Reshaping an antibody against a phosphoribosyl-dephospho-CoA transferase

The target is phosphoribosyl-dephospho-CoA transferase from Desmospora activa, possibly just one domain of it. The site combines helical surface with neighbouring loops, mixing nonpolar and charged side chains.

Target sequence: MPHYLLRLGKAKDLVTDVTPPEWVGESLCIAPWVVVRRAPVKNGLIPVGVRGKERKQRFAAYLPPGLVQEQISPERLAVARDWQKMRRSRFQQAIAALDVVKAIMERVSLSWGPVGSVGFELATGVPVVKPTSDLDLILRTPDEIPYETAHWLVRALEVVPVRVDVQIETAIGAVALTEYAGEGEKILLRTMNGPVLITREEL

The binder is an antibody Fv, starting as: VH: EVQLVESGGGLVQPGGSLRLSCAASGFTFSNSIIHWVRQAPGKGLEWVAYIRPSSGRTSYADSVKGRFTISADTSKNTAYLQMNSLRAEDTAVYYCARASYGYSINFGYWGQGTLVTVSS VL: DIQMTQSPSSLSASVGDRVTITCRASQSIDDFLAWYQQKPGKAPKLLIYSADNLQSGVPSRFSGSRSGTDFTLTISSLQPEDFATYYCQQLDIDTIQWTFGQGTKVEIK

Predicted complex (target, then binder):
Amino acid sequence: MPHYLLRLGKAKDLVTDVTPPEWVGESLCIAPWVVVRRAPVKNGLIPVGVRGKERKQRFAAYLPPGLVQEQISPERLAVARDWQKMRRSRFQQAIAALDVVKAIMERVSLSWGPVGSVGFELATGVPVVKPTSDLDLILRTPDEIPYETAHWLVRALEVVPVRVDVQIETAIGAVALTEYAGEGEKILLRTMNGPVLITREEL
Amino acid sequence: EVQLVESGGGLVQPGGSLRLSCAASGFTFSNSIIHWVRQAPGKGLEWVAYIRPSSGRTSYADSVKGRFTISADTSKNTAYLQMNSLRAEDTAVYYCARASYGYSINFGYWGQGTLVTVSS
Amino acid sequence: DIQMTQSPSSLSASVGDRVTITCRASQSIDDFLAWYQQKPGKAPKLLIYSADNLQSGVPSRFSGSRSGTDFTLTISSLQPEDFATYYCQQLDIDTIQWTFGQGTKVEIK
């Protein structure tokens, strides 16, 4: 469930290995949401990250499953289309780009959703997207994406004036779309246990 | 302030070549998409080409494929349109344009244009 | 390939009239249609984007709408400064091509 957003009851619901910096409590007071990390489950606890206001403010923690109050998937954010109702979409190109991205994704039979700063802002309402922000997306696939489809997606996404970073989420990990559509014999797979190089057949 | 300034227009004979420039300022050039749009005297608008400077990705209208080449120099914040094998029907005012803020694919910013005349 | 047929090619109208300009797509398209105004000797100006969204700074007498493959620009009460030529524009995502309609010249009488 990497990239899912989970709502806490309170900041003390988090299990931490180290004392959290002060900004962690402040961020959770503003928006009590954490992001599921790509990391091993620890003693039945969900690996999560707390997002601060600044890019450097990231804090790794764990959350007991029984204390999750609400969860939001990236795909739910794409279906809900809440960005069309937001005033900020007129001022932030990464959010405005979702209209074009949606039209592009409708040409393929893949589930998709915004993650990163855009996903966080859509879910929480906290204005974290900046004029320089990239648009980070996931694609979920039960099956192998045809090379022609991946190549077409890379070309089509070039029409938006922001950088669009796409990760393909598979049963065994994540792969960058641009790398998948490339010609290399091996590609980088991001697993729960860190990155590994694999062949295209091993997906 | 977003600005786009075209230059390089002039009189050229059929079969000749000409290079247009679009000098850009007031925005991040490398992450934008720069378009060329032309308008023949007394006629309508015709999209010609685009470039995304960061990736080098381009697309061309069928009427100019094989004859025109769009390029960009990010160090100079400038896009170029190299026009070869010019024909009388290429006579037009050439505009460069880019997307407006808030919606990325329609042209909210335009230069003032540069006239290209292809005539014997 | 998607073609945009704009009509009428010209019209004459009086100040205060309601003016309607239509752009028809040759096949079903997304809402990536825009309307531009161009005055003589000037670069075009974006009025409407995404079929029905008014660009910032454009007077509220301008509006856009869609019915099937027909896109419409309406000026609810024509003003003297609205003398211009109007163009629709469409993006074909499948081919990555921008296409303008042929234009509609609006003359004030």

H: and L: mark heavy and light chain residues, numbered sequentially along each chain; unprefixed residues are the target's. All structures and outcomes here are computed, so experiments might tell a different story.

Q: H:Ser100, in CDR-H3, has no lasting contact with the target. Do we predict gain, loss or no change from H:p.Ser100Arg?

A: A predicted loss against the starting design. The mutant cannot be placed reliably on the target. Contacts do not explain this, though arginine's bulk may disturb the loop.

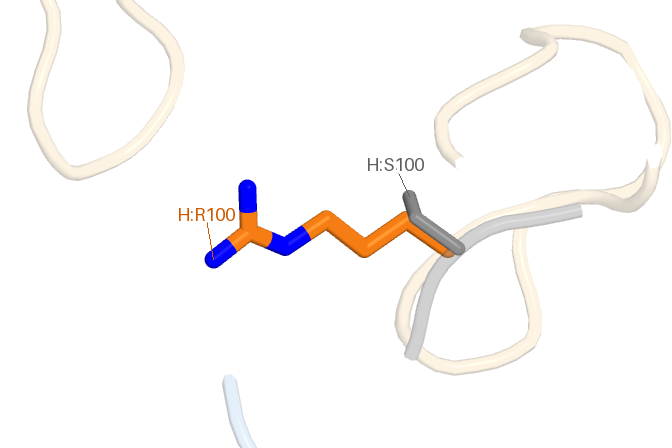
H:p.Ser100Arg, with no target residue near enough to draw; close-ups show old side chains gray, new ones orange and target residues blue. Only one of the repeated predictions is pictured each time, with dashes for its possible hydrogen bonds; only those that persist from model to model count as bonds in the text.

Q: L:Asp30, in CDR-L1, forms a salt bridge with Arg107 but lies near the like-charged Glu106. Is predicted binding gained or reduced with L:p.Asp30Lys?

A: Reduced, and the binding arrangement becomes uncertain. Lysine might suit Glu106, but it probably trades attraction to Arg107 for repulsion.

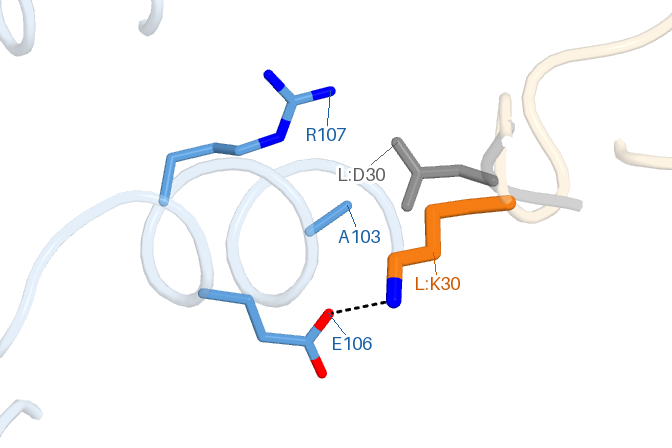
L:p.Asp30Lys with Ala103, Glu106 and Arg107.

Q: H:Arg52, in CDR-H2, bridges to Glu158, hydrogen-bonds to the backbone of Glu158 and Val160, and rests against Pro161. Would you expect H:p.Arg52Phe to make a better or a worse binder?

A: A worse one, in the model, with no dependable placement. Phenylalanine offers neither charge nor side-chain hydrogen-bond donors, which this exposed stretch of target probably needs.

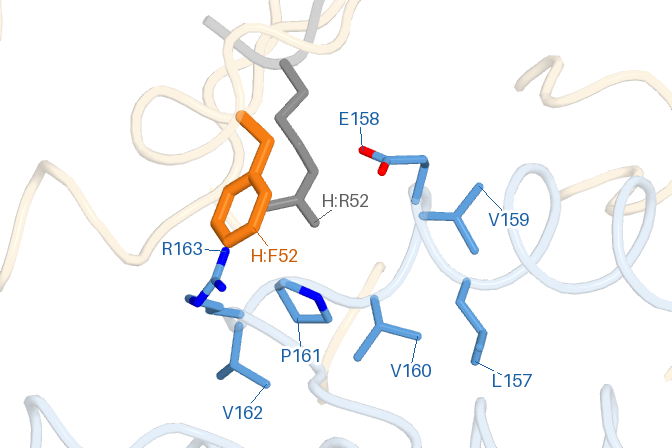
H:p.Arg52Phe beside the target segment from Leu157 to Arg163.

Q: H:Ile33, in CDR-H1, leans on Val159. How would you rate H:p.Ile33Arg for binding?

A: Harmful, most likely, as predicted. No convincing complex emerges, perhaps because a long, charged side chain fits poorly against nonpolar valine. The starting design remains the running best.

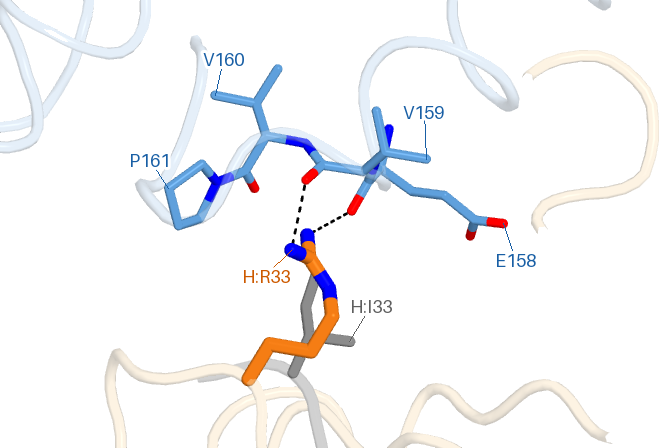
H:p.Ile33Arg with Glu158, Val159, Val160 and Pro161.

Q: H:Tyr101, in CDR-H3, grazes Arg90 and Gln93, while L:Asp94, in CDR-L3, forms a salt bridge with Arg107. Gain, loss or no change from H:p.Tyr101Glu with L:p.Asp94Thr?

A: A large predicted gain, making this the running best. L:Thr94 hydrogen-bonds to Arg107 and, through backbone, to Trp152; H:Glu101 finds no stable partner. H:Arg52 adds a hydrogen bond to the Pro161 backbone, and H:Arg57 meets Arg155. The antibody may be better seated overall, but neither replacement can be credited alone.

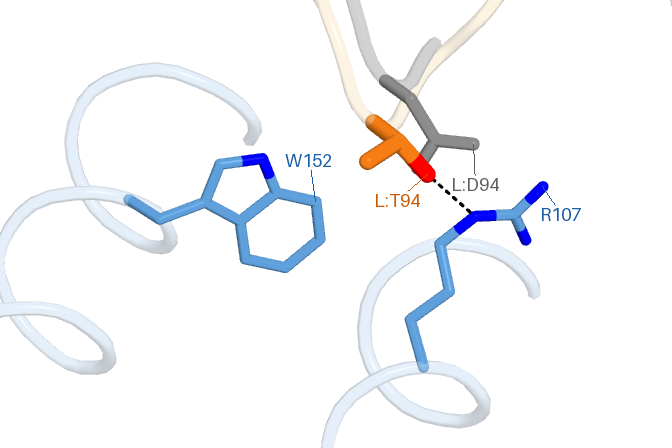
L:p.Asp94Thr with Arg107 and Trp152.

Q: H:Gly102, in CDR-H3, skims Arg90, Gln93 and Ala96; L:Phe32, in CDR-L1, covers Val100 and Ala103. Is binding gained or reduced with H:p.Gly102Thr and L:p.Phe32Leu?

A: Gained, by prediction, and both join the running best. H:Thr102 brushes Phe91 and Ala96, L:Leu32 keeps the ring's partners, and L:Asp30 switches its salt bridge from Arg107 to Lys102. Leucine may fit the helix more comfortably, or threonine may steady its loop.

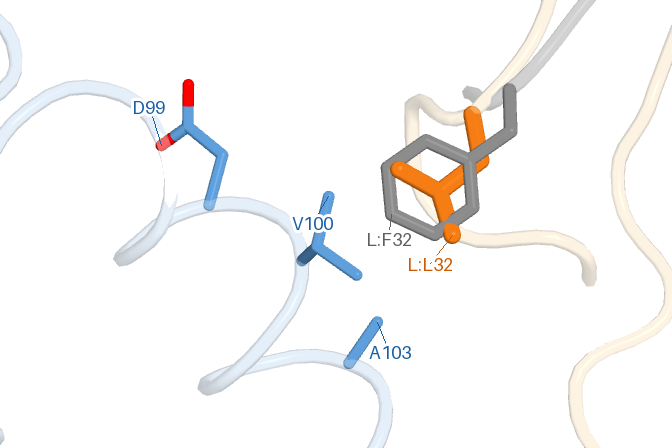
L:p.Phe32Leu with Asp99, Val100 and Ala103.

Q: H:Ile105, in CDR-H3, touches Val100, and L:Ile96, in CDR-L3, lies against Arg155, Ala156 and Val159. Do H:p.Ile105Leu and L:p.Ile96Met give a better or a worse binder?

A: A far worse one, the model predicts, so both isoleucines stay. H:Leu105 reaches Val159 as well as Val100, while L:Met96 drops Arg155. H:Arg52 gains a salt bridge to Glu158 as H:Arg57 loses its own; the H:Arg52 bond to Pro161 and the L:Leu32 contact with Val100 also go. Shape seems to matter here, beyond simply being nonpolar.

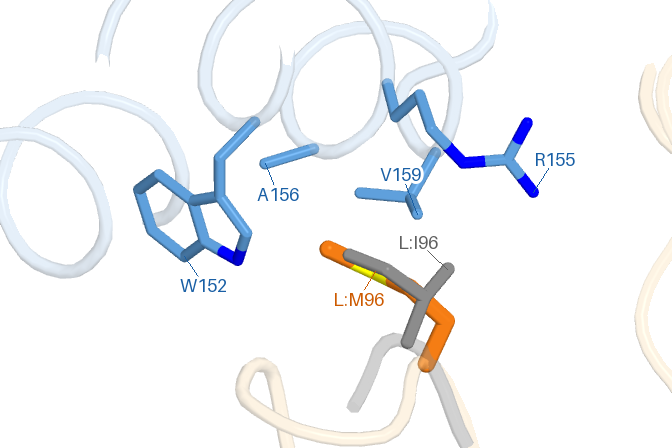
L:p.Ile96Met with Trp152, Arg155, Ala156 and Val159.

Q: H:Arg57, in CDR-H2, bridges to Glu158 and lies along the like-charged Arg155. L:Asp30 bridges to Lys102 and touches Ala103, near Glu106. How would you rate H:p.Arg57Tyr with L:p.Asp30Ser?

A: Harmful to predicted binding, and neither is kept. H:Tyr57 spreads over Val154, Arg155 and Glu158, and L:Ser30 retains Ala103. H:Arg52 bridges to Glu158 and L:Asn53 bonds to Arg87, but H:Arg52 lets go of the Val162 backbone and L:Ile96 of Val159. Relieving repulsion apparently does not repay the surrendered salt bridges and other contacts.

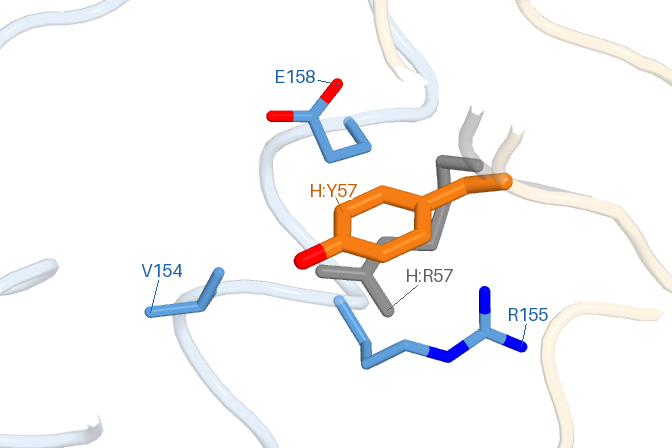
H:p.Arg57Tyr with Val154, Arg155 and Glu158.

Q: H:Thr102 only brushes Phe91 and Ala96, while L:Ile96 sits against Arg155, Ala156 and Val159. Gain, loss or no change from H:p.Thr102Ala with L:p.Ile96His?

A: Essentially no predicted change, so the running best stands. H:Ala102 remains marginal, now also grazing Arg88. L:His96 keeps Arg155 and Val159 and hydrogen-bonds to the Arg155 backbone. L:Leu91 reaches Val159, while H:Ser55 loses its hydrogen bond to Glu158. These exchanges may cancel.

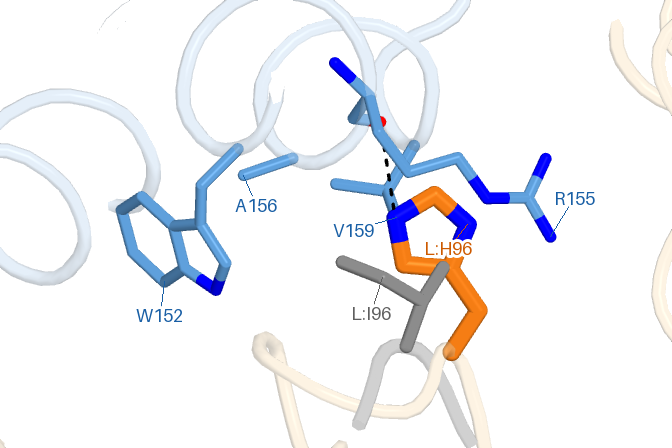
L:p.Ile96His with Trp152, Arg155, Ala156 and Val159.

Q: L:Tyr49, in the framework, has no persistent target contact, and L:Thr95, in CDR-L3, just reaches Arg155. Is binding gained or reduced with L:p.Tyr49Glu and L:p.Thr95Asp?

A: Reduced, according to the prediction, and both are dropped. Neither acid finds a steady partner, and L:Ile93 comes away from Arg107. Adding negative charge near arginines seems insufficient without actual pairing.

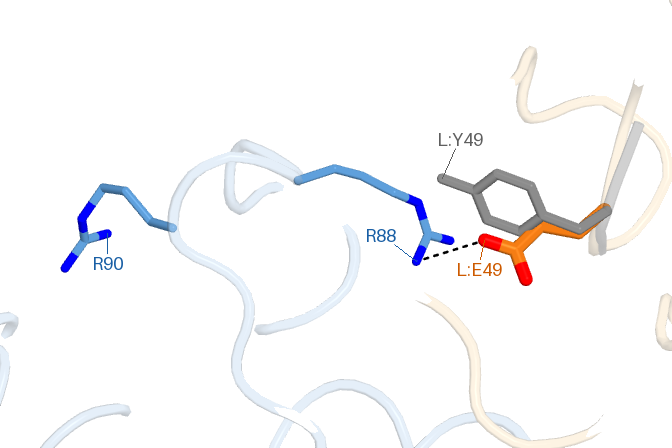
L:p.Tyr49Glu with Arg88 and Arg90.

Q: H:Ser32, in CDR-H1, lightly touches Pro161, and H:Glu101 now grazes Gln93. Would H:p.Ser32Arg with H:p.Glu101Tyr make a better or a worse binder?

A: A much worse predicted binder, whose position on the target is unresolved. Arginine may crowd Pro161, or restoring tyrosine may remove a useful charge; this mutant cannot separate the two. Neither goes forward.

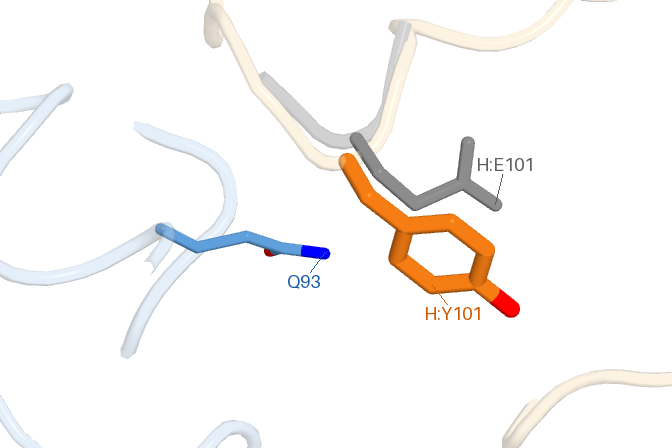
H:p.Glu101Tyr with Gln93.

Q: H:Thr102 still makes only glancing contact with Phe91 and Ala96. How would you rate H:p.Thr102Glu?

A: Beneficial, most likely, in the model, and it becomes the running best. H:Glu102 forms a salt bridge with Arg90. H:Tyr103 settles against Asp99 and Val100, and H:Tyr50 bonds to the Glu158 backbone, although L:Leu32 leaves Val100. This replacement earns the credit alone, probably because glutamate has both the charge and the reach to engage Arg90.

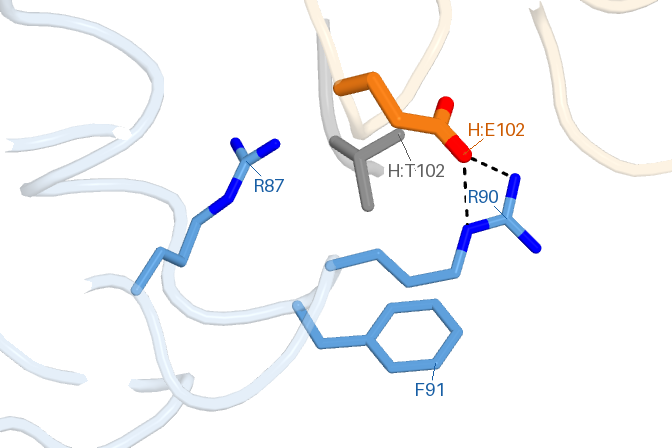
H:p.Thr102Glu with Arg87, Arg90 and Phe91.

Q: H:Ser55, in CDR-H2, now only skirts Glu158. Gain, loss or no change from H:p.Ser55Phe?

A: A large predicted loss, so serine stays. The ring makes no lasting target contact. L:Leu32 regains Val100, but H:Tyr50 loses its bond to Glu158 and H:Arg52 no longer rests against that residue. A bulky neighbour plausibly unsettles this polar network.

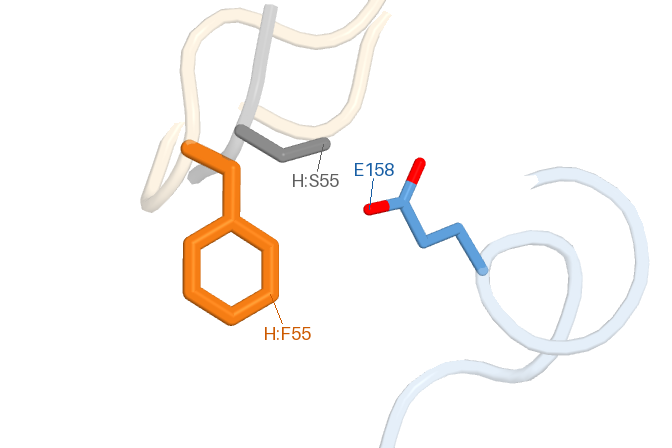
H:p.Ser55Phe with Glu158.

Q: H:Ser104, in CDR-H3, hydrogen-bonds to the Val159 backbone and nestles against Val160 and Pro161; L:Leu91, in CDR-L3, touches Val159. Is binding gained or reduced with H:p.Ser104Lys and L:p.Leu91Phe?

A: Reduced, by prediction. L:Phe91 keeps Val159 and L:Ile93 gains Ala103, but H:Lys104 turns toward Ala96, Asp99 and Val100, bridging to Asp99. H:Tyr103 loses its contacts there, and H:Tyr50 its bond to Glu158. The new salt bridge may not compensate for displacing a neighbour and abandoning the backbone.

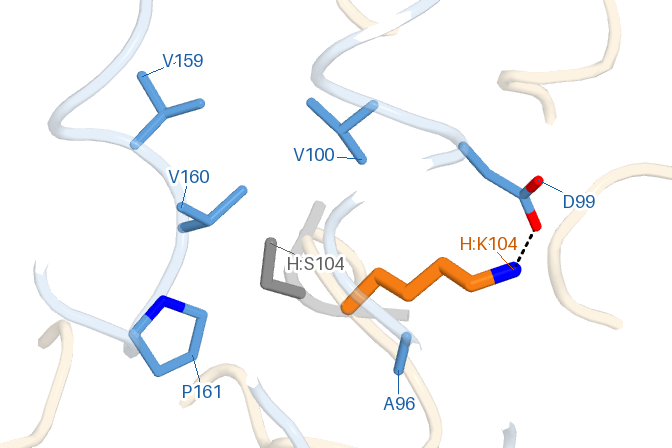
H:p.Ser104Lys with Ala96, Asp99, Val100, Val159, Val160 and Pro161.

The best design overall carries H:p.Tyr101Glu, H:p.Gly102Glu, L:p.Phe32Leu and L:p.Asp94Thr. It is predicted to bind far better than the start, with a confidently modelled interface in which both new glutamates pair with Arg90.

Final sequence: VH: EVQLVESGGGLVQPGGSLRLSCAASGFTFSNSIIHWVRQAPGKGLEWVAYIRPSSGRTSYADSVKGRFTISADTSKNTAYLQMNSLRAEDTAVYYCARASEEYSINFGYWGQGTLVTVSS VL: DIQMTQSPSSLSASVGDRVTITCRASQSIDDLLAWYQQKPGKAPKLLIYSADNLQSGVPSRFSGSRSGTDFTLTISSLQPEDFATYYCQQLDITTIQWTFGQGTKVEIK

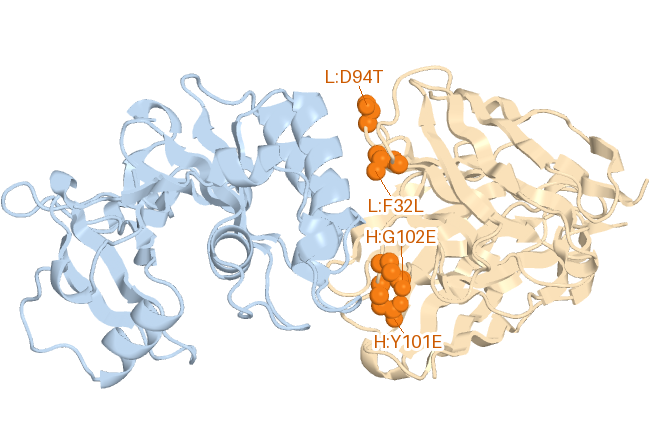
The final complex, target pale blue and binder pale orange, with side chains that differ from the start as orange spheres.

What does this target want? The predictions favor nonpolar side chains around Val159 and the Val100 helix: isoleucines at H:33, H:105, L:93 and L:96, leucines at L:32 and L:91, and H:Tyr103, with histidine apparently tolerated at L:96. They favor hydrogen-bond donors along the backbone from Glu158 to Val162, supplied by H:Tyr50, H:Arg52 and the small H:Ser104, and L:Thr94 beside Arg107 and Trp152. Charges do best with partners: H:Glu101 and H:Glu102 with Arg90, H:Arg57 with Glu158, and L:Asp30 with Lys102.

They disfavor arginine at H:33 or H:100, phenylalanine at H:52 or H:55, and lysine at L:30. Less certainly, because these came in pairs, they also argue against unpartnered acids at L:49 and L:95, lysine at H:104, and reshaping H:Ile105 and L:Ile96 together.